The target was bacterial N-acetylglutamate synthase, possibly a single domain of it.

Target sequence: MNIADLDEAASVHSLAFPRQTHSYEWLECSLSASPRFLCFVVEEECSVIGYIVWMQKSGFRPEAVLELEQLAVLPNRQGKGVGKNLIENSLPLVKEQLAKQGSTLKHVLVTTRADNVAQRLYRSTLGAEIEATISNLYSSDEVLMIARNVNGVSQCGYTGIGCKPPSNEKAER

Starting nanobody sequence, numbered sequentially along the chain: QLQLVESGGGLVQAGGSMRLSCAASRNIINLYLGWHRQAPGKQRELVAKISDRGIVYADSVKGRFTISRDNTKNTVYLQMNSLKVEDTAVYYCAAFDPEIYRKYWGQGTQVTVSS

Computed backbone of the complex, before any changes:
């Protein structure tokens, strides 16, 4: 993600999180806080269709714990593997950025609604499991999921580095 | 529906200038507008964007290119100065409607910069 992506990413945020306001300012703050926040987009036909935000949870330390802070996909692009691609393609880049700073990725945290089917996504992509249930945190119950010792997950079966969002220009556009 | 039509492309010598225009079929006042380009064998890339948050340029064109809009004529412009051979591409006008999340593209206009 760069500053040129913010207008479209903010529109994705606004549609994905309709109870929140100031979508542009929210994402702008995250983007400017690199490397504490690492933000990525996925494009289709030169349009941002989804984004992911990773956040340093543990602080800058040799064994880092990150939070998957936000994952958003345009409503009319959901159910097509975009969220899976965002996680699987950004995670090696996150690990690479941590390594430049002398860090390894230890755990990933993610919080989601207790009734949200996204739990399956986090389980299948990260190996995350429910650690705790937090009653009535925002508007309903939330689960805290932890993916433990994720350092080797993304390298299985890869022959290349390939973890920037697919550049849309190779699709029929 | 919104239709975009580019004009002003052609052949120019390196160091020269050219102005592209993009006419919209309806009011553009609430739209975000931009120019993209695609060189042979390369992916389409952002050149310049104008929104209610301001103007963004690609690093490769900063200081040489200027995006502007005329809402009374429903037209967006790209002034290209100090042109380089590397600027040779098909240039596309784009409009984005943030209220309905809809992006519109023109057909493109060829810009060729000769040494």
């Amino acid at each position: 993600m760069n500053i040129a992506d913010l207008d479209e990413a903010a529109s994705v945020h606004s549609l994905a999180f309709p109870r929140q306001t100031h979508s542009y300012e929210w994402l702008e703050c995250s983007l400017s806080a690199s490397p504490r926040f690492l933000c990525f987009v996925v494009e289709e036909e030169c349009s941002v269709i989804g984004y992911i935000v990773w956040m340093q949870k543990s602080g800058f330390r040799p064994e880092a714990v990150l939070e998957l802070e936000q994952l958003a996909v345009l409503p009319n692009r959901q159910g097509k593997g975009v969220g899976k691609n965002l996680i699987e393609n950004s995670l090696p880049l996150v690990k690479e950025q941590l390594a430049k700073q002398g860090s390894t990725l230890k755990h990933v945290l993610v919080t989601t609604r207790a009734d949200n089917v996204a739990q399956r996504l986090y389980r299948s992509t990260l190996g995350a499991e429910i650690e705790a249930t937090i009653s009535n945190l925002y508007s309903s119950d939330e689960v805290l999921m932890i993916a433990r010792n994720v350092n080797g997950v993304s390298q299985c079966g890869y022959t290349g580095i390939g973890c920037k969002p697919p550049s849309n220009e190779k699709a029929e556009r | 529906q919104l239709q975009l039509v580019e004009s002003g492309g052609g052949l120019v010598q390196a160091g020269g200038s050219m102005r592209l225009s993009c006419a919209a079929s309806r009011n553009i006042i609430n739209l975000y507008l931009g120019w993209h380009r695609q060189a042979p064998g390369k992916q389409r890339e952002l050149v310049a964007k104008i929104s209610d948050r301001g103007i963004v340029y690609a690093d490769s064109v900063k200081g040489r290119f200027t995006i502007s809009r005329d809402n009374t004529k429903n037209t967006v412009y790209l002034q290209m100065n100090s042109l380089k051979v590397e600027d040779t591409a098909v240039y596309y006008c784009a409009a984005f409607d943030p209220e309905i999340y809809r992006k519109y593209w023109g057909q493109g206009t060829q810009v060729t910069v000769s040494s």

All structures and binding outcomes described here were computed predictions, not measurements.

The first mutant carried arginine in place of Ser51 and glutamine in place of Arg53, both in the binder's CDR2. Ser51 had hydrogen-bonded to target Asp7, while Arg53 had rested against target Tyr24 and formed a salt bridge with Glu25. The pair was predicted to weaken affinity, and the starting design remained the current lead. No reliable bound arrangement emerged, so the loss could not be traced to either mutation.

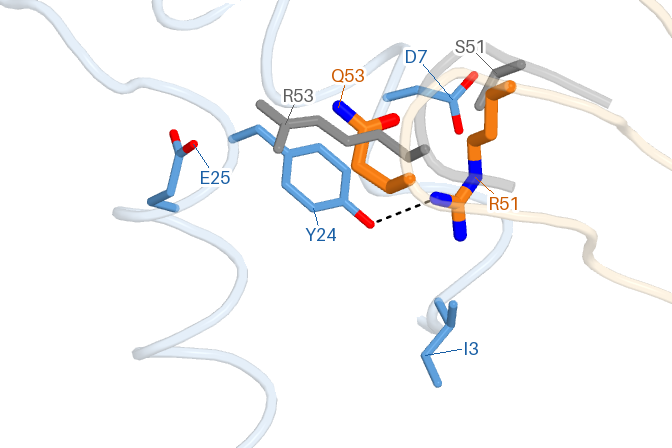
Arginine in place of Ser51 and glutamine in place of Arg53, with old side chains gray, new ones orange, and target Ile3, Asp7, Tyr24 and Glu25 blue. Each close-up shows one of several predicted models, with close polar atoms joined by dashes; some don't hold up in repeat predictions, and the text doesn't count them.

The second mutant had isoleucine in place of Lys49 in CDR2 and asparagine in place of Pro98 in CDR3. Lys49 had bonded to the backbone of target Ala4 and paired with Glu8, whereas Pro98 had only grazed target Ser11. By prediction, this was a large setback. The binder could not be placed with confidence. Isoleucine's inability to make lysine's polar contacts was a plausible cause, although removing proline may also have loosened the loop.

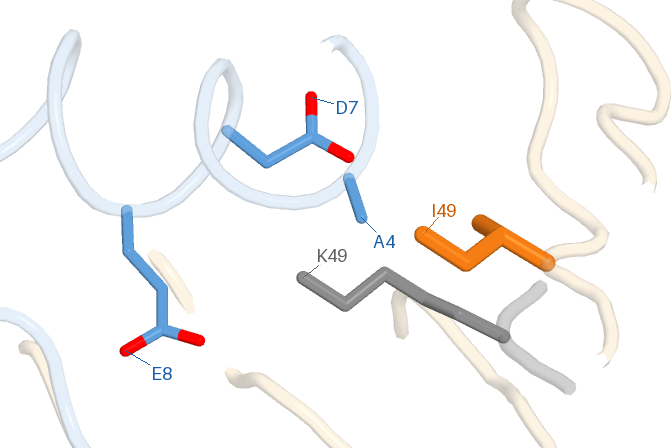
Isoleucine in place of Lys49, with target Ala4, Asp7 and Glu8.

Next came serine in place of Lys103, a CDR3 residue that had formed a salt bridge with target Glu8 and a hydrogen bond to the backbone of Cys46. For this mutant, predicted affinity declined sharply. The modelled complex was too uncertain to interpret, but a short, neutral serine probably could not link the target's acidic helix to its nearby loop as lysine had.

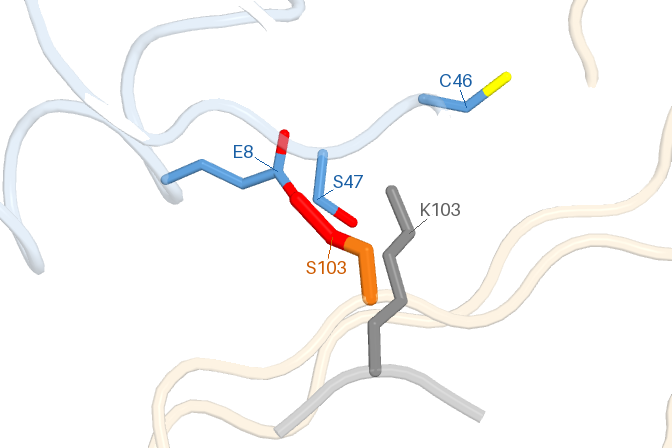
Serine in place of Lys103, with target Glu8, Cys46 and Ser47.

The fourth mutant put histidine in place of Arg53, the CDR2 partner of target Tyr24 and Glu25. The prediction flagged an affinity gain, and this mutant became the current lead. His53 stayed against Tyr24 and exchanged the Glu25 salt bridge for a hydrogen bond to target Asp7. Binder Val56, Tyr101 and Lys103 gained packing against target Ile3, Ser47 and Glu8, respectively, while Lys49 lost its salt bridge. The compact polar ring may have let the binder settle more closely across the site.

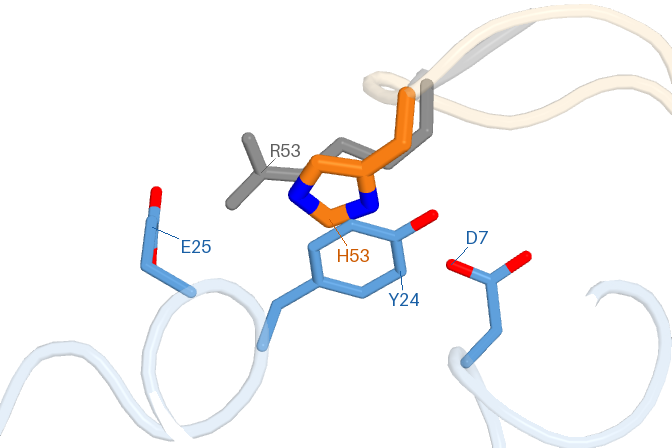
Histidine in place of Arg53, with target Asp7, Tyr24 and Glu25.

On that background, tyrosine in place of Ser51 was combined with glutamate in place of Ile100 in CDR3. Ser51 had bonded to target Asp7, and Ile100 had brushed target Leu15. Together the mutations were expected to weaken affinity and were not kept. Tyr51 lay against Asp7 and Tyr24 and bonded to the latter, but Glu100 found no stable partner. Hydrogen bonds from His53 to Asp7 and from Tyr101 to target Glu8 disappeared, suggesting that the new contacts displaced more useful ones.

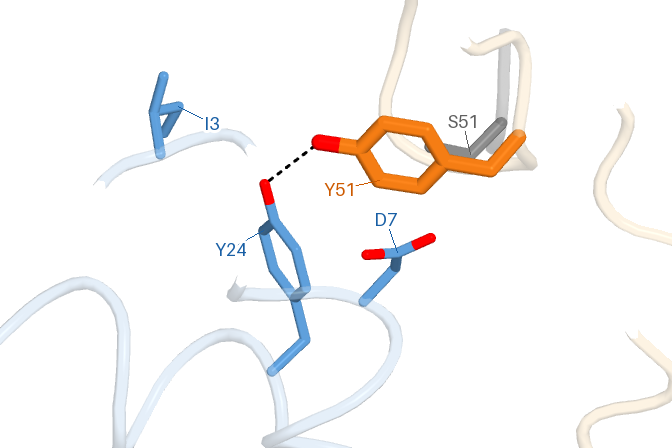
Tyrosine in place of Ser51, with target Ile3, Asp7 and Tyr24.

The sixth mutant altered CDR3 with alanine in place of Phe96 and asparagine in place of Ile100. Phe96 had covered target Glu8 and Ser11, while Ile100 had sat at the edge of Leu15. The computed result was a setback. Asn100 remained marginal, but Ala96 no longer held any contact, and binder Tyr101 drew away from target Val12 and Ser47. Loss of the aromatic ring against the helix seemed the likelier cause, though neither mutation was tested alone.

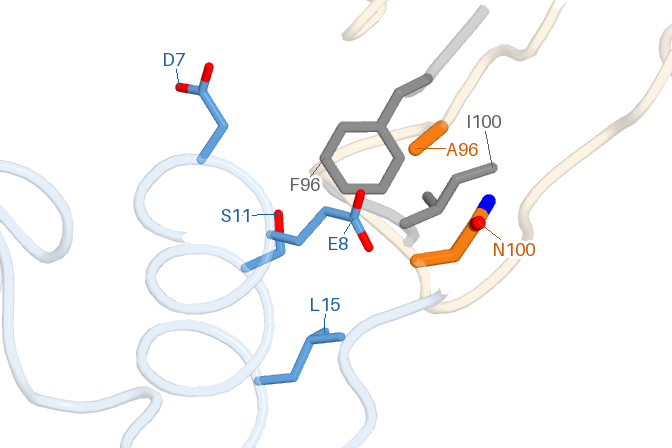
Alanine in place of Phe96 and asparagine in place of Ile100, with target Asp7, Glu8, Ser11 and Leu15.

The seventh mutant had methionine in place of Tyr101. This CDR3 tyrosine had nestled among target Glu8, Ser11, Val12, Ser47 and Leu74, hydrogen-bonding to Glu8 and the backbone of Val48. For this variant, modelled affinity declined, and the current lead stood. Met101 touched Ser11, Val12, Leu15 and Leu74 but made no hydrogen bonds, and the backbone of binder Pro98 lost its bond to Ser11. Hydrophobic contact alone apparently could not replace a ring bearing a polar group.

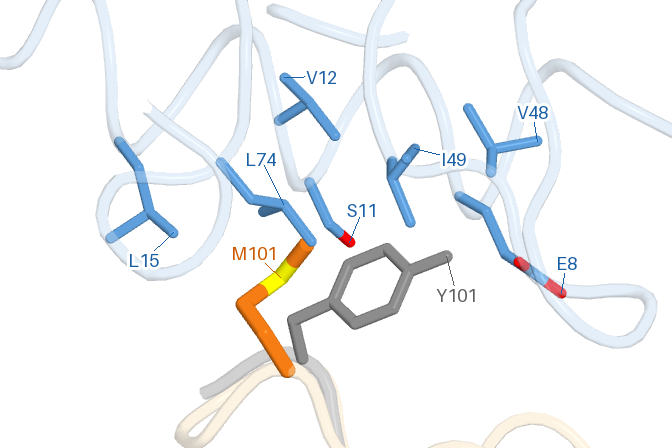
Methionine in place of Tyr101, with target Glu8, Ser11, Val12, Leu15, Val48 and Leu74.

Valine in place of Tyr32 in CDR1 was then paired with arginine in place of Ser51. Both old residues had met target Asp7, the tyrosine by packing and the serine by a hydrogen bond. The calculation pointed to an affinity gain, making this the current lead. Val32 still touched Asp7, and Arg51 formed a salt bridge with it while bonding to target Tyr24. Binder Lys103 gained a bond to target Ser47, but His53 lost its bond to Asp7, and framework Arg44 and Trp105 left target Cys46. The smaller valine may have made room for arginine, although their contributions were not separated.

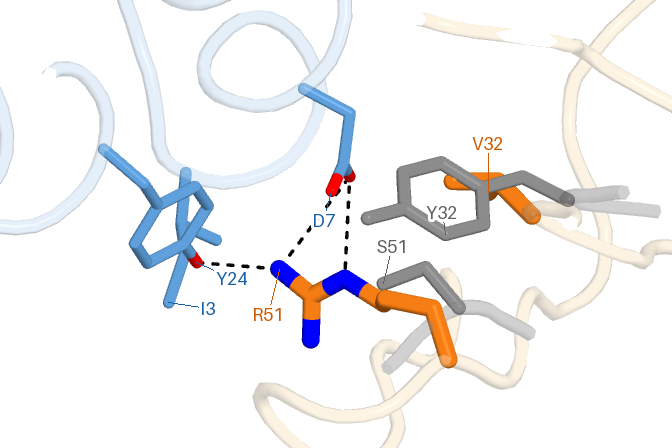
Valine in place of Tyr32 and arginine in place of Ser51, with target Ile3, Asp7 and Tyr24.

The ninth mutant carried serine in place of Arg51, histidine in place of Tyr101 and glutamate in place of Arg102. Arg51 had engaged target Asp7 and Tyr24, Tyr101 had occupied the site between target Glu8, Val48 and Leu74, and its CDR3 neighbor Arg102 had made no lasting contact. The set was predicted to improve affinity and became the current lead. Ser51 and His53 both regained hydrogen bonds to Asp7. His101 kept the Val48 backbone bond, bonded to Ser11 instead of Glu8, and touched Leu15 instead of Val12. A smaller polar ring may have suited this site, but no mutation could be credited alone, and contacts revealed no role for Glu102.

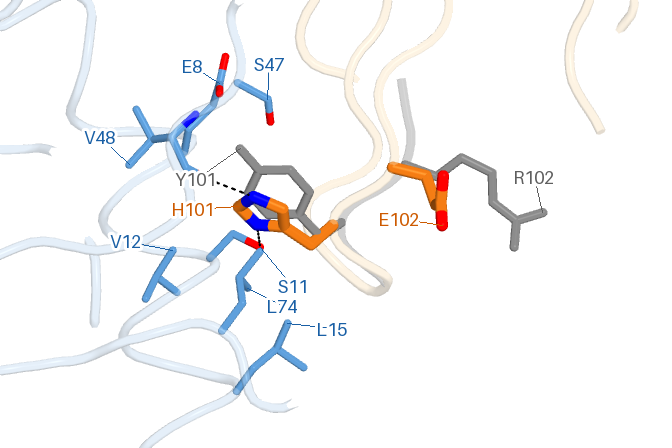
Histidine in place of Tyr101 and glutamate in place of Arg102, with target Glu8, Ser11, Val12, Leu15, Val48 and Leu74.

The tenth mutant introduced tyrosine in place of Pro98, whose backbone had bonded to target Ser11. In predicted affinity this was a wash, so proline stayed. Tyr98 preserved that bond, spread over target Asp7, Ala10, Ser11 and Ser14, and bonded to the Ala10 backbone. Binder Lys49 also recovered its salt bridge. The contacts did not explain why this broader interface brought no benefit.

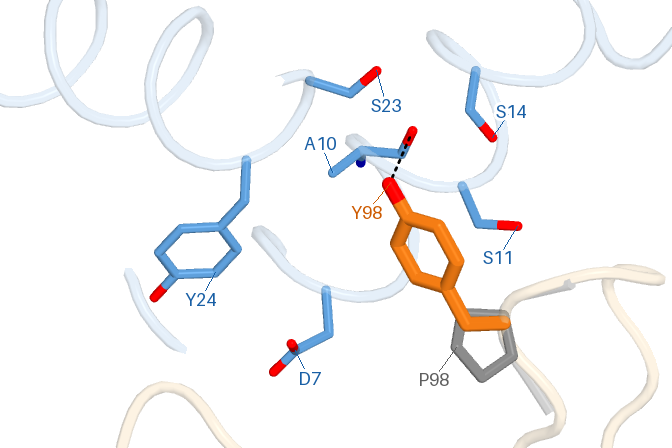
Tyrosine in place of Pro98, with target Asp7, Ala10, Ser11 and Ser14.

Another mutant combined glycine in place of Lys49, isoleucine in place of Phe96 and alanine in place of Pro98. On the target, Lys49 had held the Ala4 backbone, Phe96 had lain over Glu8 and Ser11, and Pro98 had bonded to Ser11. For this combination, computed affinity fell steeply. Gly49 made no persistent contact and Ile96 reached only Glu8, while Ala98 retained the backbone bond. The losses at positions 49 and 96 therefore seemed the more probable causes.

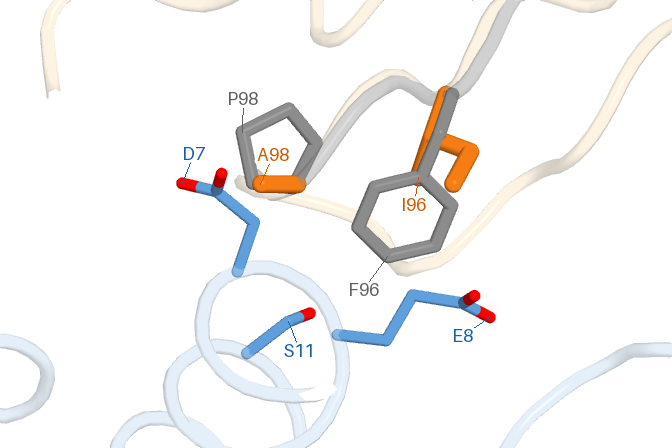
Isoleucine in place of Phe96 and alanine in place of Pro98, with target Asp7, Glu8 and Ser11.

The twelfth mutant had asparagine in place of Lys49, methionine in place of His53 and isoleucine in place of His101. Lys49 had hydrogen-bonded to target Ala4, His53 to Asp7, and His101 to Ser11 and Val48. The prediction flagged a large affinity loss. No dependable complex was obtained. Shortening the lysine and replacing the histidines with nonpolar side chains probably removed polar anchors across the site, in unknown shares.

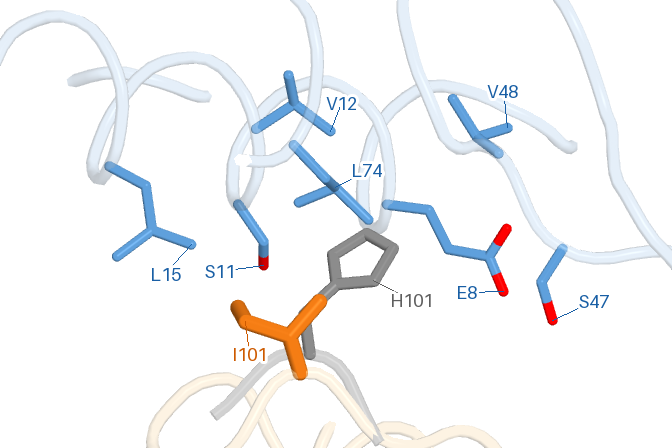
Isoleucine in place of His101, with target Glu8, Ser11, Leu15, Val48 and Leu74.

Isoleucine in place of Glu99 changed a CDR3 residue that had only skimmed target Leu15. The mutation was expected to leave affinity about as it was and was not carried forward. Ile99 was just as peripheral, presumably lying too far out for its hydrophobic side chain to pack usefully against the leucine.

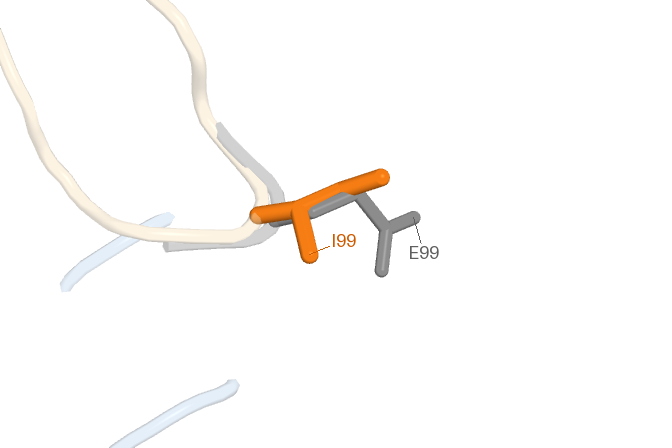
Isoleucine in place of Glu99, with no target residue near enough to be drawn.

The fourteenth mutant paired asparagine in place of Ser51 with isoleucine in place of Phe96. The serine had bonded to target Asp7, and the phenylalanine had rested on target Glu8 and Ser11. This was modelled as a major setback. Asn51 still bonded to Asp7, but binder His53 no longer did, and Ile96 again missed Ser11. Crowding around Asp7, poorer coverage of the helix, or both may have been responsible.

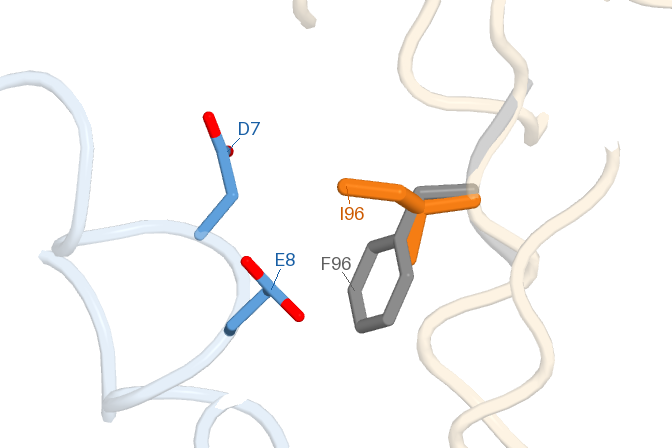
Isoleucine in place of Phe96, with target Asp7 and Glu8 and the old binder laid onto the new pose.

Glutamate in place of Ser51 altered only that CDR2 hydrogen-bond partner of target Asp7. For this mutant, predicted affinity dropped far below that of the current lead. Glu51 brought a negative charge close to Asp7, and binder His53 lost its bond to the same residue. Repulsion between the carboxylates was the likely reason.

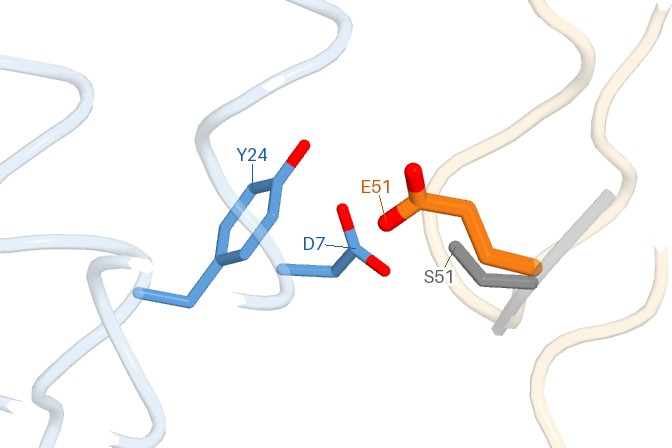
Glutamate in place of Ser51, with target Asp7 and Tyr24.

The sixteenth mutant carried leucine in place of Val56 in CDR2 and tyrosine in place of Phe96. Val56 had touched target Ile3 and Ala4, and Phe96 had touched Glu8 and Ser11. The calculation signalled a large affinity loss. Both new residues kept those contacts, and Tyr96 added a hydrogen bond to Ser11. However, binder His101 lost its packing against Glu8 and its bond to the target's Val48 backbone. Either enlargement may have nudged CDR3 out of position.

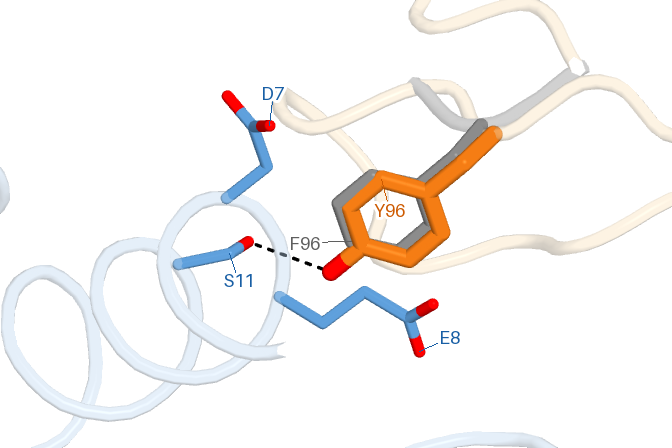
Tyrosine in place of Phe96, with target Asp7, Glu8 and Ser11.

The best design overall was the ninth mutant, which had a confidently modelled interface and was predicted to bind far better than the start. It retained valine in place of Tyr32, histidine in place of both Arg53 and Tyr101, and glutamate in place of Arg102.

Final sequence: QLQLVESGGGLVQAGGSMRLSCAASRNIINLVLGWHRQAPGKQRELVAKISDHGIVYADSVKGRFTISRDNTKNTVYLQMNSLKVEDTAVYYCAAFDPEIHEKYWGQGTQVTVSS

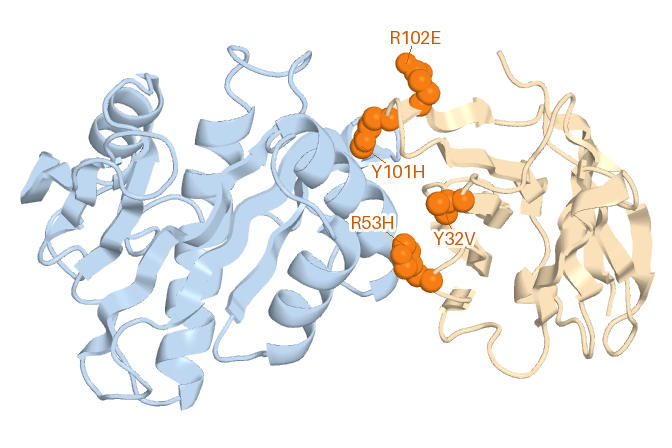
The whole final complex, with the target pale blue, the binder pale orange and side chains that differ from the start shown as orange spheres.

Overall, the predictions favored a binder that met the target's acidic helix with hydrogen-bond donors and well-fitted rings. Around target Asp7, they favored Ser51 and His53, with Val32 packed alongside, although arginine at 51 was also accommodated together with that valine. Near target Ile3 and Ala4, they favored keeping Val56 and the backbone bond from Lys49. In CDR3, the preferred residues were Phe96 over target Glu8 and Ser11, a polar ring at 101 able to reach the target's Val48 backbone, and a long, positive Lys103 linking target Glu8 and Cys46.

The predictions disfavored a negative charge at binder position 51, methionine at 101 and a short neutral residue at 103. Every mutant that replaced Lys49 or Phe96 also fared worse, though always with other mutations present. Positions 98 and 99 tolerated single substitutions without gain, and extra contacts appeared to matter less than preserving the hydrogen bonds and packing at the core of the site.